A nanobody against a 2Fe-2S cluster binding protein

The site on the 2Fe-2S iron-sulfur cluster binding domain-containing protein from Sphingomonadales posed a mixed chemical problem. A binder had to cover nonpolar helical side chains bordered by acids, while also meeting a loop rich in glycine and cysteine and the end of the chain, where much of the available polarity lay in the backbone. All structures and outcomes here were predicted, and none was measured.

The target sequence was: MTLVTVRRRDGTTQSLDWTGAGSLMEALRDAGHDVAGTCGGSCSCGTCHVYVDADAVAGLVAASEDERDMLDALADVVAVTPCSRLACQLRCDGRAALAIEIAPQP

The starting nanobody was: QVQLQESGGGLVQAGGSLRLSCVASGRIDSIKHSVWFRQAPGKERKFVAAIYEVGVIYAESVKGRFTISRDNAKNTVHLQMNSLKPEDTAVYYCHSEFYGDDSGYWGKGTQVTVSS

Predicted structure:
């Protein structure tokens, strides 16, 4: 179980318990956050873009070529940083806590 | 139910052009975003182009050659493909998400074959 601290697009912060087998995208959507998770696990859905806390980003599973390609393309319409990840590509890995910010909708 | 149908694929020589269309029928809600993907035989499905409210994005391999657009009056998304290469050979799928619906929908695909 991971405690996820979520900074939303309106600047407010909420916490959720990430306990499911699904991706971070499903956890965010199930908690009512505005993250469109309709791509069925495809890493090509730019609507699940989040910024991960800089302390945590290096410890996450490395982005695949497909995820990197999507993030590079998204840079044309939203800010993409070294902390950018697609939430659909992240699985709960047993860490105690994770801080994220939901990126602007493209 | 919403149904998506791609059309416009076919056989074309390298350097040629094709225009794909993805037509949504059934539900009449506005398109929130649409994405074209392609899948070559034996390979994973790859992102090609997307059209969102704020703008359009392209995979690097197709920038400058492909143009995504939409006709909201016809609930249709187009992919204009110019300067086609054999590497563009694939089944092309559209995926669209609509306002008022958490679900996205996939088309059935259209084959594009580019011969050298």
């Amino acid at each position: 179980m991971t405690l996820v601290t979520v900074r939303r697009r309106d600047g407010t912060t909420q916490s959720l318990d990430w306990t499911g087998a699904g991706s971070l995208m499903e956890a965010l959507r199930d908690a009512g956050h505005d993250v469109a998770g309709t791509c069925g696990g495809s890493c090509s859905c730019g609507t699940c873009h989040v910024y991960v806390d800089a302390d945590a980003v290096a410890g996450l599973v490395a982005a695949s070529e497909d995820e990197r390609d999507m993030l590079d393309a998204l840079a044309d319409v939203v800010a993409v940083t070294p902390c950018s990840r697609l939430a659909c590509q992240l699985r709960c890995d047993g860490r105690a806590a994770l801080a994220i910010e939901i990126a602007p909708q493209p | 139910q919403v149904q998506l149908q791609e059309s416009g694929g076919g056989l074309v020589q390298a350097g040629g052009s094709l225009r794909l269309s993805c037509v949504a029928s059934g539900r009449i809600d506005s398109i929130k975003h649409s994405v074209w993907f392609r899948q070559a035989p034996g390979k994973e499905r790859k992102f090609v182009a997307a059209i969102y409210e704020v703008g359009v994005i392209y995979a690097e391999s197709v920038k400058g050659r492909f143009t995504i657009s939409r006709d909201n009056a016809k609930n249709t998304v187009h992919l204009q493909m110019n300067s086609l290469k054999p590497e563009d050979t694939a089944v092309y799928y559209c995926h669209s998400e609509f306002y008022g619906d958490d679900s996205g929908y996939w088309g059935k695909g259209t084959q594009v074959t580019v011969s050298s």

Residues were numbered sequentially along each chain, without an antibody scheme. Initially, the binder's Y52, V54 and I57 in CDR2, with framework F47, covered the target's M70, A73, L74, V77 and terminal P106. Binder K46 and K63 formed salt bridges with target D66 and D76, while binder H33, F37 and H95 met the loop spanning target T38 to T47. Each mutant was compared with the working design, the best found up to that point.

The first mutant combined V56Y and I57W in CDR2 and ranked far worse. V56 had only grazed the target's V77, whereas I57 had rested against M70, A73, L74 and V77. No reliable binding arrangement was predicted afterwards. Two large aromatic rings may have crowded the helix, although neither change was tested alone.

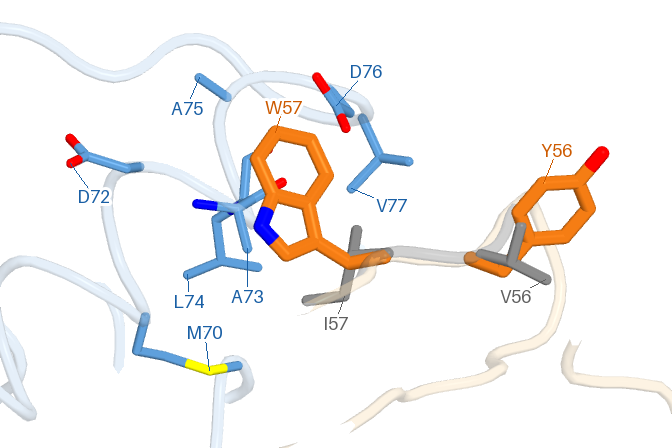
V56Y and I57W overlaid on the earlier pose near target M70, A73, L74 and V77, with old side chains gray, new ones orange and target residues blue. Here and below, any dashes link polar atoms that lie close in one sampled model; a bond that most other predictions lack is treated as absent in the text.

Y52K in CDR2 with E97W in CDR3 also ranked far worse. The tyrosine had lain against target L74 and P106, and the glutamate had scarcely reached A36 and T38. The mutant could not be placed with confidence. A charged lysine plausibly suited that nonpolar surface poorly, but the tryptophan could have contributed.

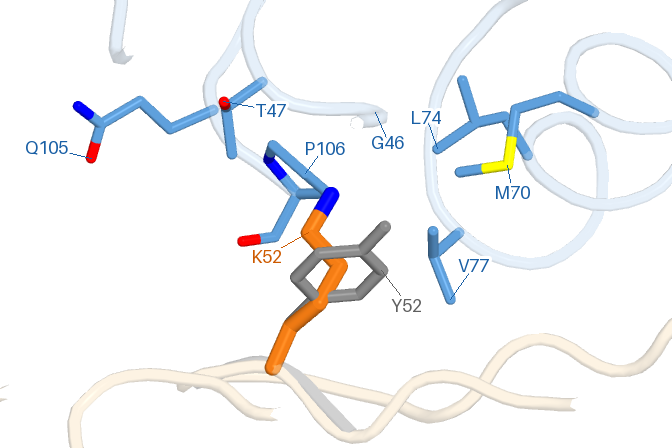
Y52K overlaid on the earlier pose near target T47, L74 and P106.

Pairing I57P with E97N left the ranking about the same, and neither was kept. Proline retained target A73 and V77 but gave up M70 and L74, while N97 only brushed A36. Binder V54 stopped packing on target P106, though its backbone and that of G55 now hydrogen-bonded to P106's backbone. These bonds may have offset the lost packing.

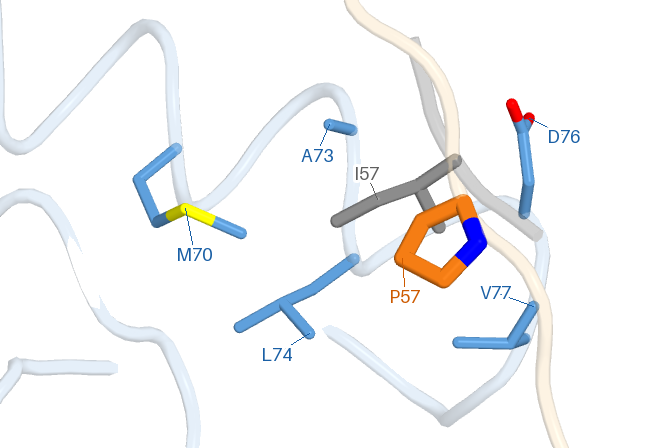
I57P beside target M70, A73, L74 and V77.

The mutant carrying Y52L and the CDR3 change S103N ranked far worse. S103 had been marginal to target T38, while Y52 had packed on L74 and P106, and no dependable pose remained. Leucine preserved nonpolar character, so the tyrosine's shape or hydroxyl may have mattered, subject to the unknown effect of N103.

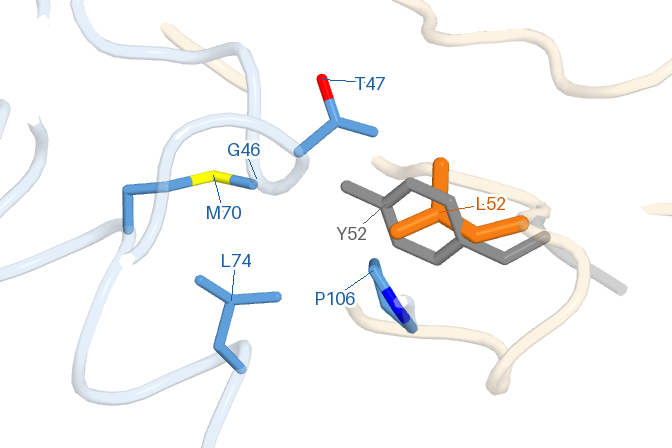
Y52L overlaid on the earlier pose near target T47, L74 and P106.

Y52I with E97Y likewise ranked far worse, without a convincing pose. A branched aliphatic group had replaced the flat ring against target L74 and P106, and a bulky ring had been added near A36 and T38. Either could have spoiled the fit.

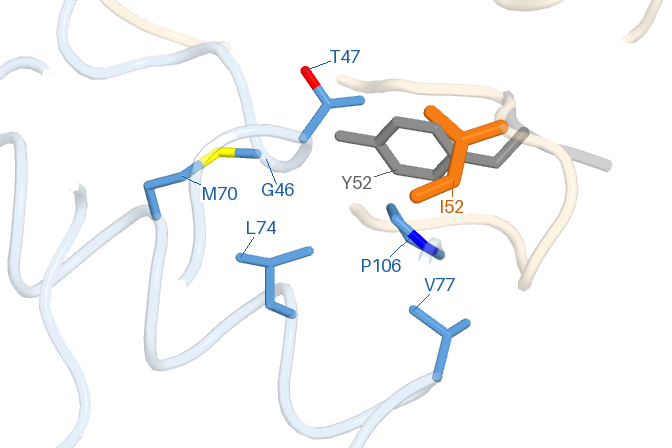
Y52I overlaid on the earlier pose near target T47, L74 and P106.

Y52N alone ranked far worse. Exchanging the ring that met target L74 and P106 for a short amide was enough to leave the complex without a trustworthy pose. Since charged, aliphatic and polar replacements had all fared badly, the simplest inference was that this position needed tyrosine's broad aromatic surface.

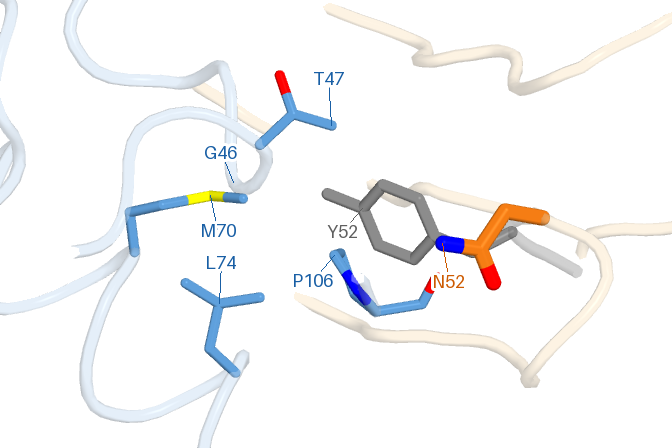
Y52N overlaid on the earlier pose near target T47, L74 and P106.

With I57Q and E97T, the design ranked far worse and had no credible placement. Glutamine may have brought an unsatisfied amide to the nonpolar patch of target M70, A73, L74 and V77 that isoleucine had covered. The effect of threonine, replacing a glutamate at the fringe of A36 and T38, could not be separated.

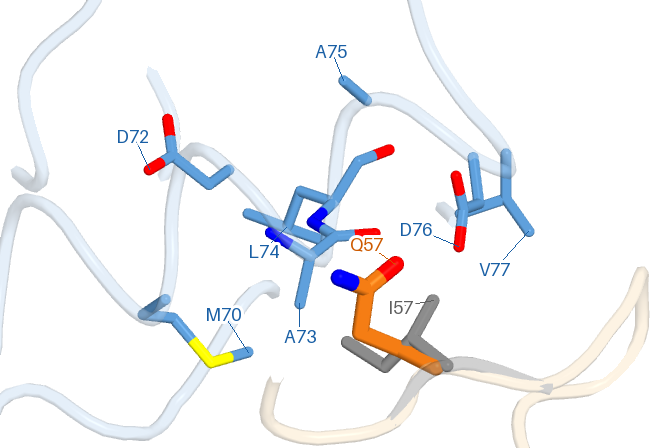
I57Q overlaid on the earlier pose near target M70, A73, L74 and V77.

V54R in CDR2 and H95V in CDR3 together ranked better and were carried into the working design. V54 had packed on target V77 and P106, whereas arginine only skimmed Q105 and P106. H95 had hydrogen-bonded to the target's T38 backbone and touched C39; valine instead packed on T38, and binder V35 gained target C45. A smaller residue at 95 may have let the loop settle differently, but the contacts did not clearly explain the gain.

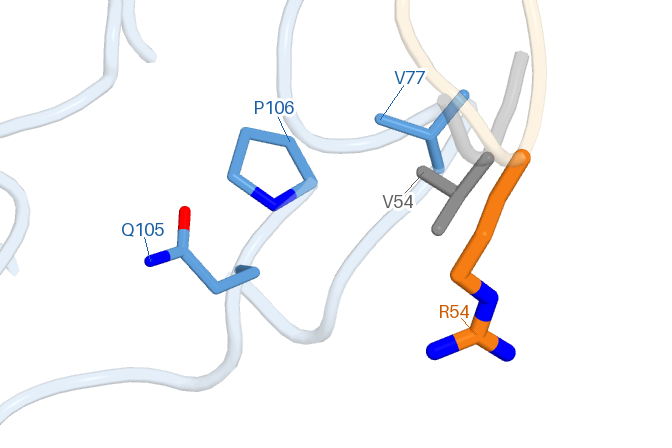
V54R beside target V77, Q105 and P106.

G104R in CDR3 ranked far worse. The glycine had just reached target T38, and the arginine mutant yielded no reliable pose. There may have been no room for a long side chain beside this loop, or the binder's backbone may have needed glycine's flexibility.

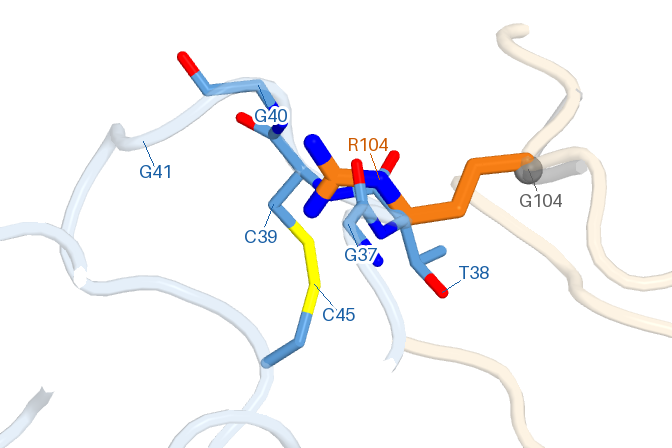
G104R overlaid on the earlier pose near target G37, T38 and C39.

The CDR2 pair E53M and Y58L ranked worse. Old and new residues alike made only glancing contact, position 53 with target P106 and position 58 with A73. Binder R54 gained packing on P106 and a hydrogen bond to the Q105 backbone, but binder F47 lost A73. That loss on the helix may have outweighed the gains.

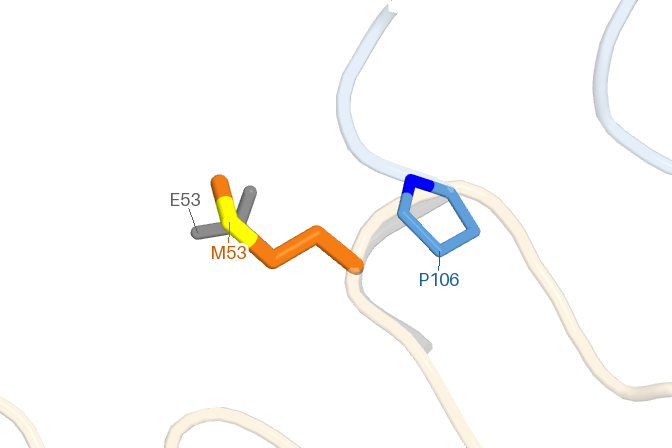
E53M beside target P106.

Y99P in CDR3 made little difference to the ranking and was not retained. Neither residue touched the target consistently, which probably explained the tolerance. Binder D102 gained packing on target R29 without evident benefit.

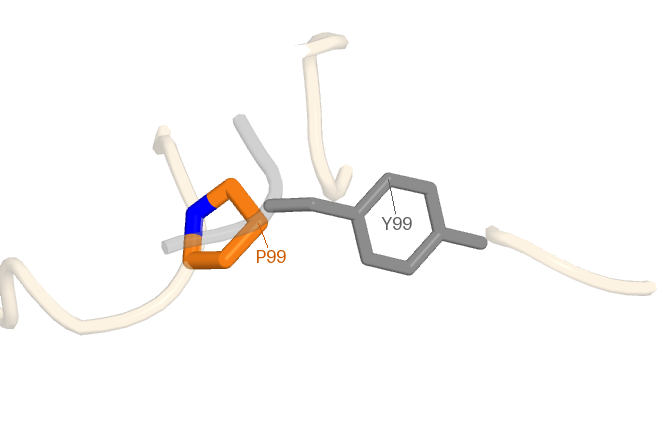
Y99P, with no target residue close enough to be drawn.

H33N in CDR1 ranked better and joined the working design. Histidine had packed on target T47, while asparagine only lightly touched A36, T38 and T47. Although binder V35 lost target C45, binder F37, Y52 and V95 gained C43, T47 and C39, respectively. The smaller side chain apparently allowed its neighbours to approach the loop.

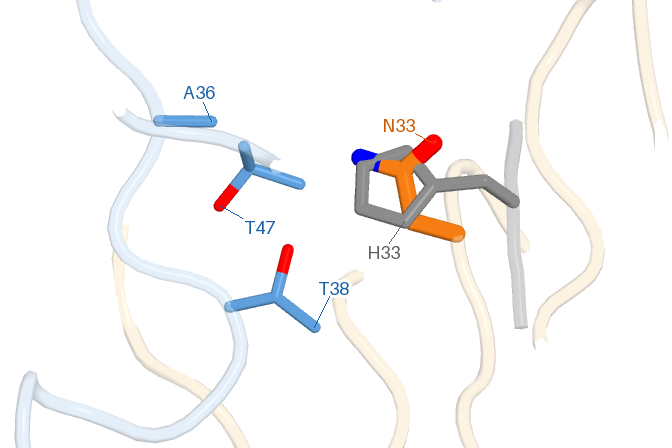
H33N beside target A36, T38 and T47.

A mutant with E53R and Y58E ranked far worse and could not be confidently positioned. E53 had lain at the edge of target Q105 and P106, and Y58 at the edge of A73, so lost contacts explained little. Reversing one charge and introducing another may have disturbed CDR2 or its approach to the acid-bordered helix.

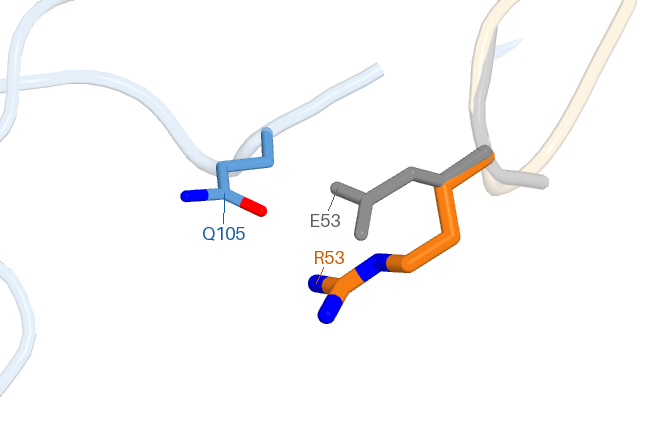
E53R overlaid on the earlier pose near target Q105.

S30N in CDR1 with I57A ranked better, and both were kept. Position 30 had no lasting target contact in either form. I57 had by then covered target A73, L74 and V77, of which alanine retained only A73. Binder Y52 gained V77, F37 gained S44, and R54 hydrogen-bonded to the Q105 backbone. A compact nonpolar residue at 57 may have permitted closer seating, consistent with the tolerated proline and the poorer tryptophan and glutamine mutants, though no change there was isolated.

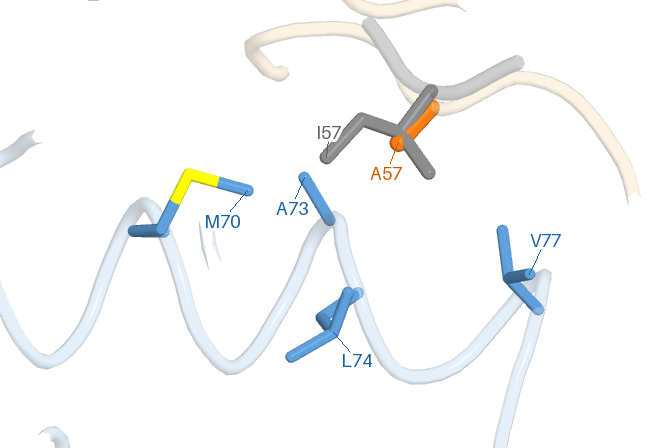
I57A beside target M70, A73, L74 and V77.

The reversion R54V ranked worse, so arginine stayed. Valine packed on target V77 and P106, but the hydrogen bond to the Q105 backbone and the backbone pairing with P106 disappeared. In this background, polar anchoring of the target's tail seemed more valuable than extra nonpolar contact.

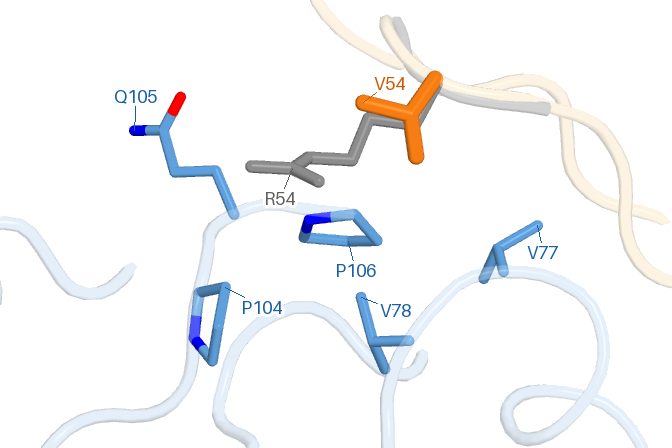
R54V beside target V77, Q105 and P106.

G55Y in CDR2 with D102N in CDR3 ranked far worse, leaving no dependable pose. G55 had barely met target V77, and the backbone of D102 had hydrogen-bonded to R29. Tyrosine may have strained or crowded the turn, while asparagine removed a charge complementary to R29; their contributions remained unresolved.

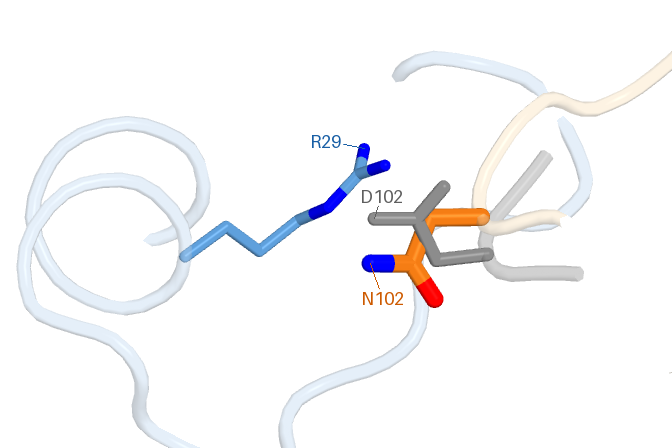
D102N near target R29.

The best design overall carried S30N, H33N, V54R, I57A and H95V. It ranked far better than the start, and its predicted interface was moderately confident.

Its sequence was: QVQLQESGGGLVQAGGSLRLSCVASGRIDNIKNSVWFRQAPGKERKFVAAIYERGVAYAESVKGRFTISRDNAKNTVHLQMNSLKPEDTAVYYCVSEFYGDDSGYWGKGTQVTVSS

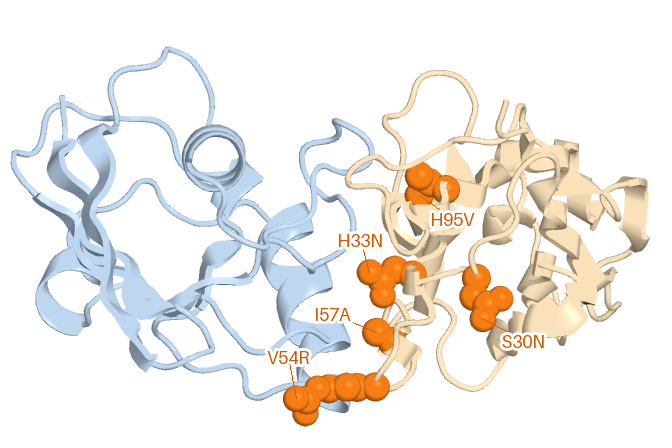
The final complex, with the target pale blue, the binder pale orange and side chains differing from the start as orange spheres.

The predictions favored an interface centred on binder Y52, whose ring met target T47, L74, V77 and P106 and which hydrogen-bonded to the C45 backbone. They favored arginine at binder 54 to hold the target's tail, and smaller side chains at 33 and, less certainly, 57 and 95. Among the binder's untested framework residues, aromatic F37 and W106 covered the cysteine-rich loop, F47 met target M70 and A73, and K46 and K63 paired with target D66 and D76, although binder E44 remained close to the like-charged D66. Binder D102 supplied a backbone hydrogen bond to target R29. The predictions argued against replacing Y52 or putting arginine in place of G104 and, on the weaker evidence of paired changes, against bulky residues at 55 to 57, glutamine at 57, or altered charges at 53 and 58.